# Designing a minibinder against a DUF6471 protein

The target is a DUF6471 domain-containing protein from Cellvibrionaceae.

Target sequence: MSERYKDPVMQEVIRRTIRAAMVEENIGYRELSDRLAKAGVQQKESTLRTKISTGIMTSSLFLHLLHATKVRTLDMAALMMKYQNLSDEIMDD

Starting binder: SELDEFFKRFMERMENYLAKLAGLSEEKKEEINDFLENNKGAIAFFLFYIVKAAEENELTEEEVEEEVEELFDAAEEILARIAESD

Predicted starting complex, target first:
């Protein structure tokens, strides 16, 4: 079984987290691609747009994106609450 | 908890990796510590996800270890880049 493609809730959490980080750092996808390339991570601007807009990416790429966007401290409790809230919305009985 | 055990593994692995790096300037040491402090929440969150997926039988034990290793490898790659470059 492969990882994240089975969990749209996680994909949404990833998407929102990276988009917020890009806004906070005030950078677009071109600058993000350049920063990743300097770190040895080859991701074309068009590929980044797709991966970030869908939230479909490896945990490895996500961590590199957090580093590239200079995310300071992610609050784990806030991330877990976001996950649970989205899970309730999507999985509503 | 299992999440706590994985997080302890992460911290031990990072410390062991750093102990093997020679010739780090104080500036590089500070950058590495900043990375670890800034991202430990994200690491813990991904470990939570991996543990949750295993508990829900969406990941096998082998897949759990592969995901954990991939995450830790990414952290080491970032540390290596900090240690090597400006």
């Amino acid at each position: 079984m492969s990882e994240r493609y089975k969990d749209p809730v996680m994909q949404e959490v990833i998407r929102r987290t990276i988009r917020a980080a890009m806004v906070e750092e005030n950078i677009g996808y071109r600058e993000l691609s350049d920063r990743l390339a300097k770190a040895g991570v080859q991701q074309k601007e068009s590929t980044l747009r797709t991966k970030i807009s869908t939230g479909i990416m490896t945990s490895s790429l996500f961590l590199h994106l957090l580093h590239a966007t200079k995310v300071r401290t992610l609050d784990m409790a806030a991330l877990m609450m976001k996950y649970q809230n989205l899970s309730d919305e999507i999985m509503d009985d | 908890s299992e999440l706590d055990e994985f997080f302890k593994r992460f911290m031990e692995r990072m410390e062991n990796y750093l102990a093997k790096l020679a010739g780090l300037s104080e500036e590089k040491k500070e950058e590495i510590n900043d990375f670890l402090e800034n991202n430990k929440g994200a690491i813990a969150f991904f470990l939570f996800y991996i543990v949750k997926a295993a508990e829900e039988n969406e990941l096998t034990e082998e897949e759990v270890e592969e995901e954990v290793e991939e995450l830790f490898d990414a952290a080491e790659e970032i540390l290596a880049r900090i240690a090597e470059s400006d």

All structures here are models, and every effect on binding is a computed estimate that has not been tested in the lab.

## 1. R81F and E84R

Together, these substitutions in the binder's third helix were predicted to strengthen binding greatly. R81 had touched target A39 and hydrogen-bonded to its backbone. F81 gave up that bond but lay against target K38, A39 and H67, a surface that plausibly suits a flat ring. R84 only grazed target K38 and A39, where E84 had made no steady contact. Neither substitution was tested alone, so the credit stayed with the pair, and this variant became the current lead.

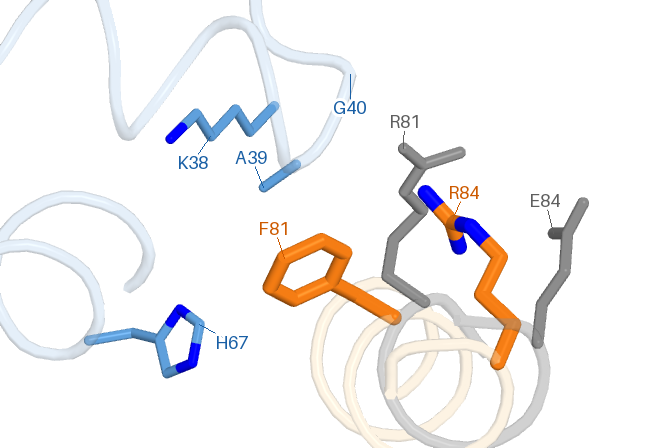
R81F and E84R near target K38, A39 and H67, with old side chains in gray, new ones in orange and target residues in blue. Dashes in these pictures mark polar contacts in a single prediction; a bond that most other predictions lack is treated as absent in the text.

## 2. A42L and L71F

This pair was computed to be strongly unfavorable. In the second helix, L42 kept alanine's contact with target L74 and also reached L63 and L66. In the third, F71 pressed on target L63, which L71 had only brushed. Meanwhile, binder F35 and I43 both lost hold of that leucine. The larger side chains may have crowded out existing packing, and neither was kept.

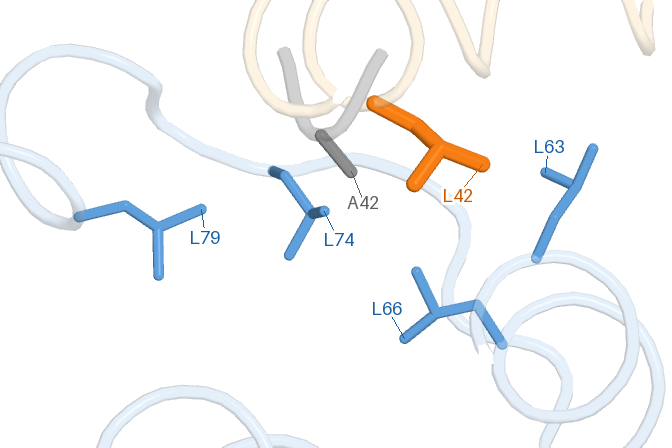
A42L beside target L63, L66 and L74.

## 3. F7V and N39L

The variant carrying F7V and N39L was predicted to weaken binding. Position 7, in the first helix, had no steady target contact in either form. L39 settled against target L63, which N39 had touched lightly, but binder F35 and I43 lost their contacts there, and binder E77 lost its hydrogen bond to target H64. Competition for space could explain this, as could poorer packing within the binder from F7V. The current lead stood.

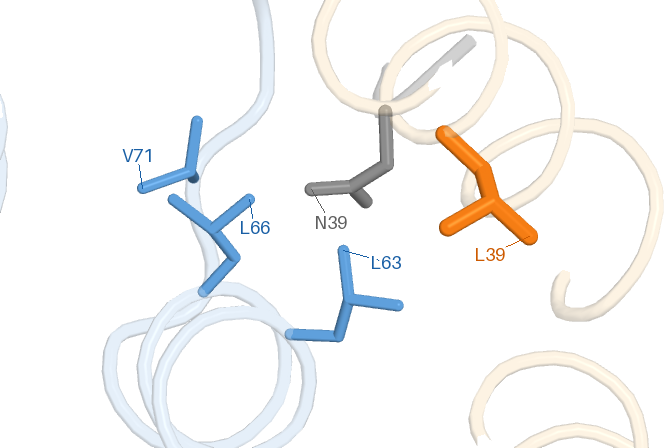
N39L near target L63, L66 and V71.

## 4. L71A

Shrinking binder L71 to alanine was predicted to weaken binding sharply. Both residues only skimmed target S59 and L63, so direct contacts explained little. Elsewhere, binder F35 lost target L63 and binder F45 lost target Y83. The leucine may help hold the binder's helices in position, and it was retained.

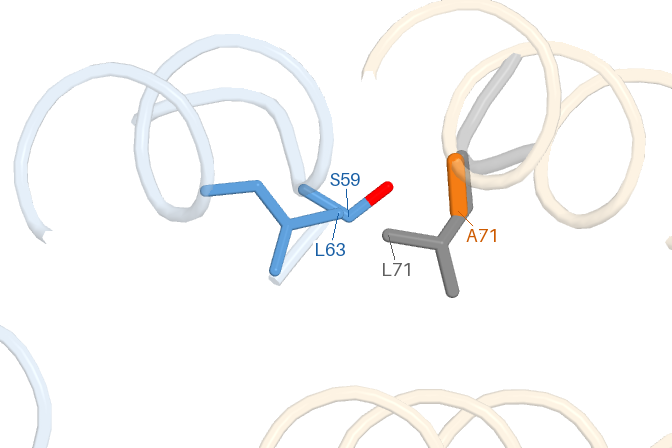
L71A next to target S59 and L63.

## 5. N39D

N39D was also computed to be highly unfavorable. Asparagine had rested lightly on target L63, L66 and V71, whereas aspartate made no steady contact, and binder F35 again parted from target L63. A short, charged side chain probably pays heavily for shedding water beside such a nonpolar patch. The substitution was dropped.

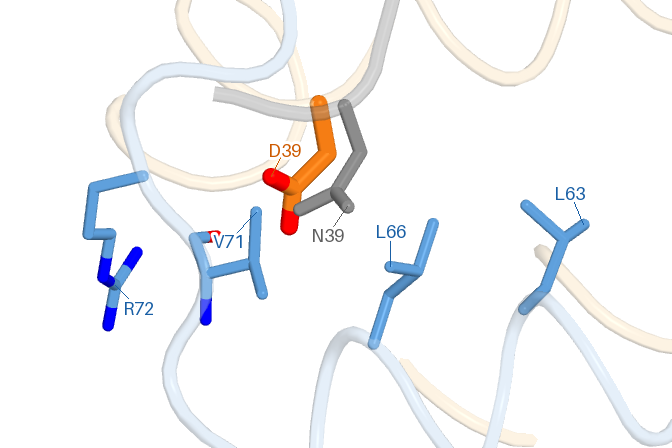
N39D with target L63, L66 and V71.

## 6. I43Y

Tyrosine at binder position 43 was predicted to weaken binding substantially. It touched target L63, as isoleucine had, but gained no new partner, and binder F35 lost its contact with that leucine. The ring was likely too bulky for this part of the second helix, so I43 stayed.

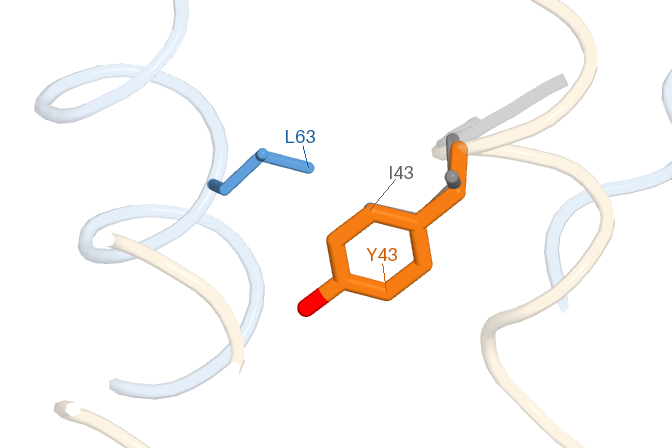
I43Y beside target L63.

## 7. F46Y

Adding a hydroxyl to binder F46 was predicted to strengthen binding. The phenylalanine had contacted target Y5, M10, I14, S59 and F62. Tyrosine kept S59 and F62, picked up M1 and formed a hydrogen bond to the backbone of S59. Nearby, binder F45 reached target M76, binder F48 reached target Y83, and binder K52 hydrogen-bonded to target Y5.

The site seemed to suit a ring with a polar tip, able to cover nonpolar surface while pairing with the backbone. This variant became the current lead.

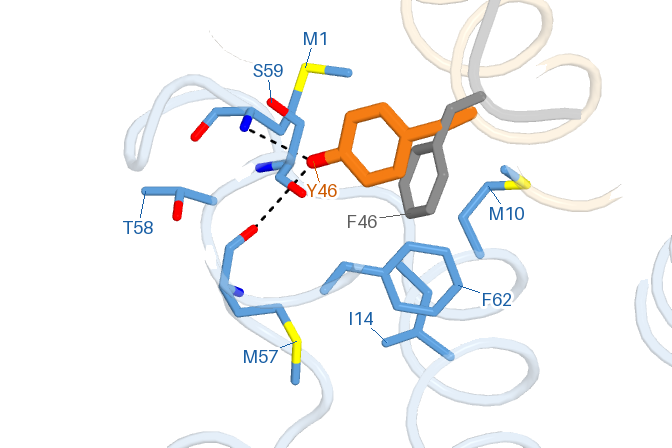
F46Y among target M1, M10, S59 and F62.

## 8. N39K

Lysine at binder position 39 left predicted binding essentially unchanged. In place of asparagine's light contacts, K39 lay along target L66 and V71 and hydrogen-bonded to the V71 backbone. Unlike aspartate, lysine can cover nonpolar residues with its long stem while holding its charge farther out, which may be why it was tolerated. With no clear gain, the current lead kept N39.

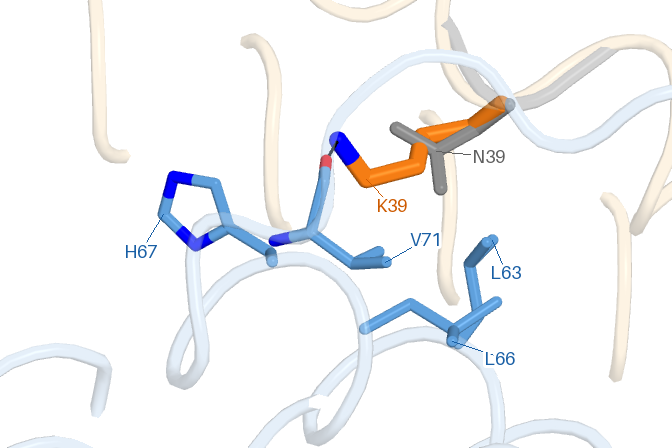
N39K alongside target L66 and V71.

## 9. I82F

I82F, near the end of the binder's third helix, was computed to be very unfavorable. The new ring rested on target H67, which isoleucine had hardly reached. However, binder F35 lost target L63, and binder F45 lost target M80 and Y83. Extra bulk at this edge may have shifted the binder away from more valuable contacts, and the variant was set aside.

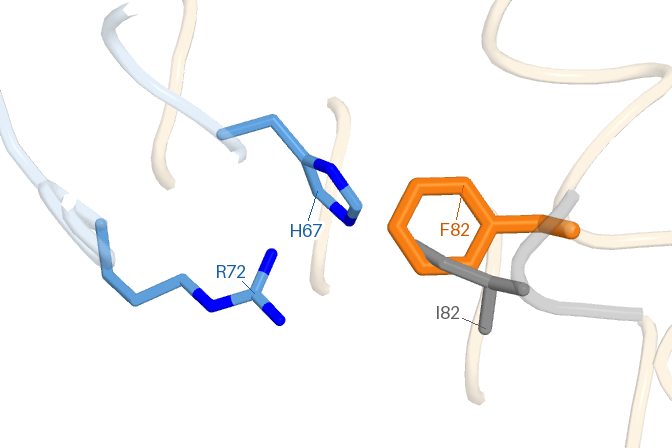
I82F near target H67 and R72.

## 10. Y46F and E58N

Restoring F46 together with E58N was predicted to weaken binding considerably. Phenylalanine still met target S59 and F62 and exchanged M1 for M10, but could not make the hydrogen bond to S59. In a binder loop, N58 lost the contact E58 had made with target Y5. The result agreed with the earlier preference for tyrosine, although E58N may have contributed. Both substitutions were discarded.

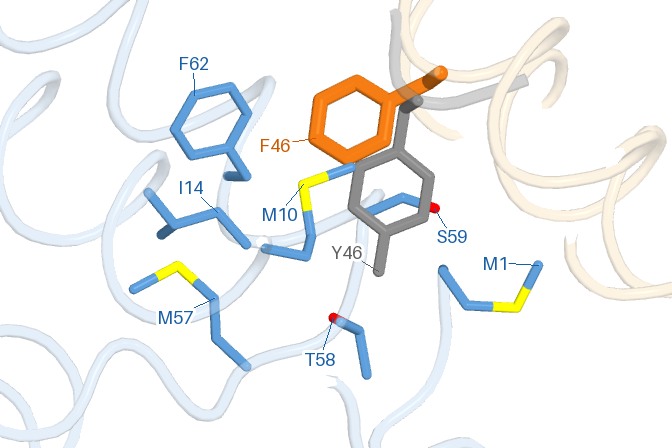
Y46F among target M1, M10, S59 and F62.

## 11. Y46R

Arginine at the same binder position was computed to be strongly unfavorable. Y46 had fitted against target M1, S59 and F62, but with R46 the complex could not be modeled reliably. Arginine can donate hydrogen bonds too, yet it probably could not replace the ring's packing and would bring a charge into largely nonpolar surroundings. Y46 remained.

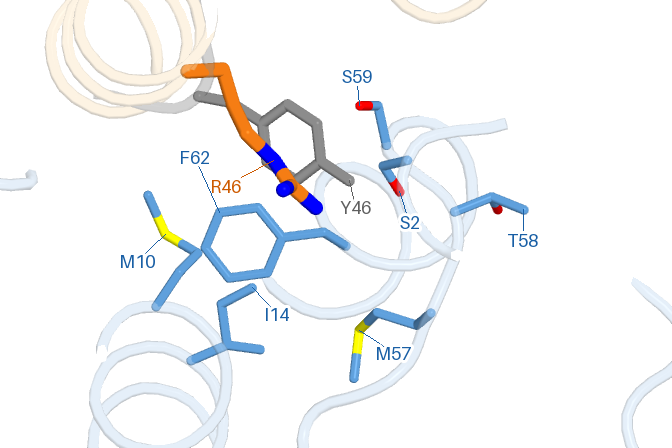
Y46R in the vicinity of target M10, S59 and F62.

## 12. Y49F and A74D

These substitutions were predicted to weaken binding severely. Binder Y49 had contacted target M1, Y5, D7 and M10, while binder A74 had sat against target S60 and L63. The variant gave no trustworthy bound arrangement, so its contacts could not be compared. Forcing a carboxylate against a leucine is a plausible cause, but so is removing a hydroxyl near target D7. The current lead was unchanged.

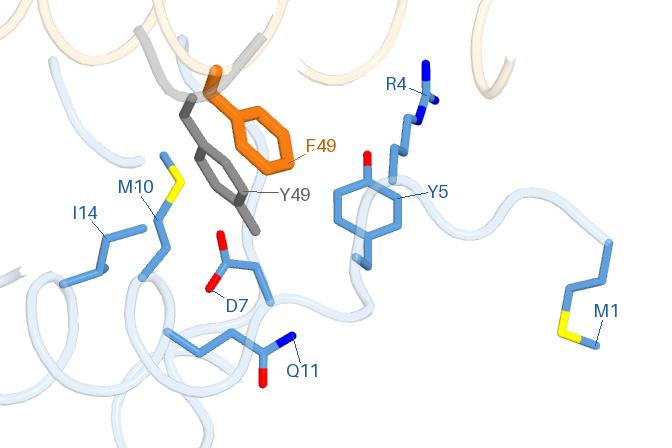
Y49F near target M1, Y5, D7 and M10.

## 13. A75I

Enlarging A75 in the binder's third helix was computed to be unfavorable. Isoleucine packed against target L63, which alanine had only grazed, but binder F35 and I43 both lost that residue. Once more, a new contact with target L63 appeared to come at the expense of established ones. Alanine was kept.

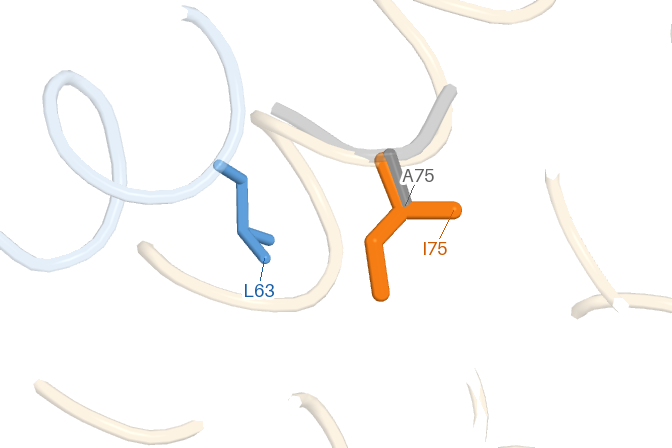
A75I next to target L63.

## 14. E70D

Shortening binder E70 made no appreciable difference to predicted binding. Glutamate had leaned on target S60, while aspartate just brushed S59 and S60. That contact probably contributed little, and the current lead retained E70.

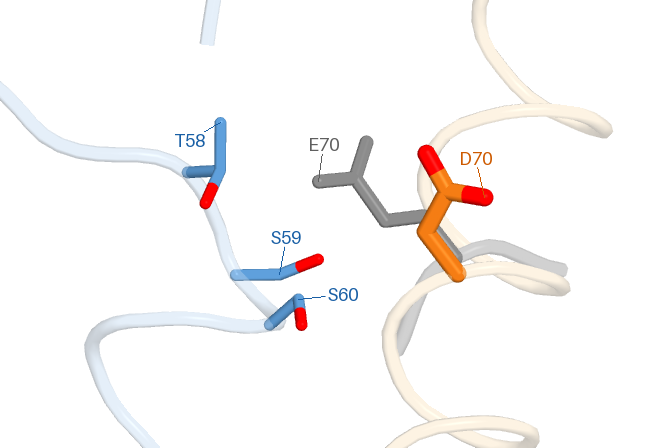
E70D near target S59 and S60.

## 15. E67D

E67D was computed to be roughly neutral. Binder E67 had touched target M1 and hydrogen-bonded to its backbone. D67 instead formed a salt bridge with target R4 and a hydrogen bond to Y5, while binder Y46, Y49 and I50 lost contact with target M1. The target's N-terminal loop seemed to accommodate either acid about equally well, so the substitution was not carried forward.

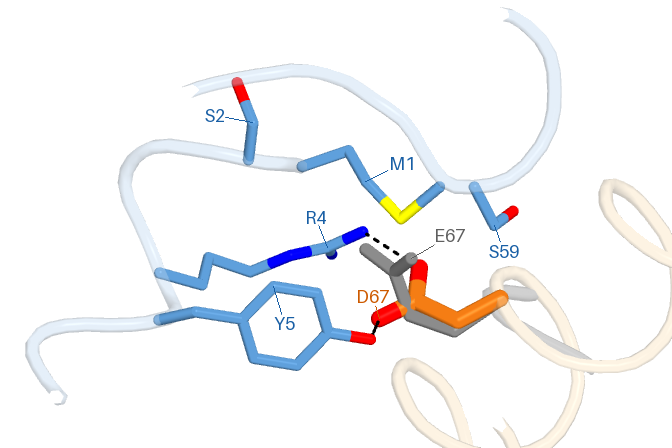
E67D beside target M1, R4 and Y5.

## 16. F48W

Tryptophan at position 48, in the binder's second helix, was predicted to strengthen binding. It preserved phenylalanine's contacts with target M80 and Y83 and extended to M76. Binder Y46 gained target M10, and binder Y49 gained a hydrogen bond to target D7 and a contact with Y83, though some contacts were lost, including that of binder F45 with target M76. Flexible methionines can mold around a broad ring, which may explain why added bulk helped here. This variant became the current lead.

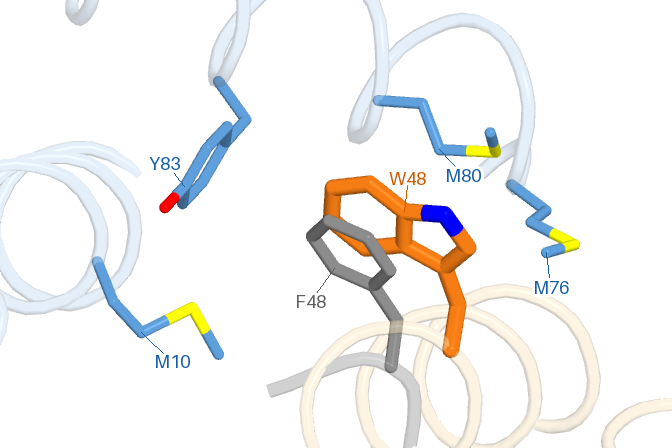
F48W against target M76, M80 and Y83.

## The final design

The best design combined R81F, E84R, F46Y and F48W. It was predicted to bind far more strongly than the starting binder, and its interface was modeled with confidence.

Final binder: SELDEFFKRFMERMENYLAKLAGLSEEKKEEINDFLENNKGAIAFYLWYIVKAAEENELTEEEVEEEVEELFDAAEEILAFIARSD

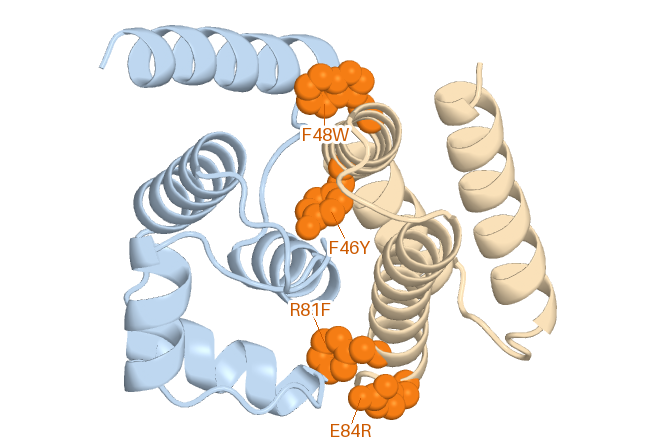
The final complex, with the target in pale blue, the binder in pale orange and side chains that differ from the start as orange spheres.

## What this target wants

The predictions favor an aromatic cluster on the binder's second helix. F45 lay against target M10, V13, L79, M80 and Y83, tryptophan at 48 covered target M76, M80 and Y83, and Y49 hydrogen-bonded to target D7. Position 46 did best as tyrosine against target S59 and F62, although its backbone hydrogen bond did not persist in the final model. On the third helix, phenylalanine at 81, facing target K38, A39 and H67, was favored in combination with R84.

Around target L63, the predictions favor preserving the fit of binder F35, I43, L71, A74 and I78. Every variant that lost the F35 contact with this leucine fared worse, even when it added others. Polar positions at the rim were more forgiving, with either acid accepted at binder 67 and 70.

The models argue against extra bulk at binder positions 43, 75 and 82, alanine at 71, aspartate at 39 and arginine at 46. They also caution against enlarging 42 and 71 or combining Y49F with A74D, though those substitutions were tested only in pairs.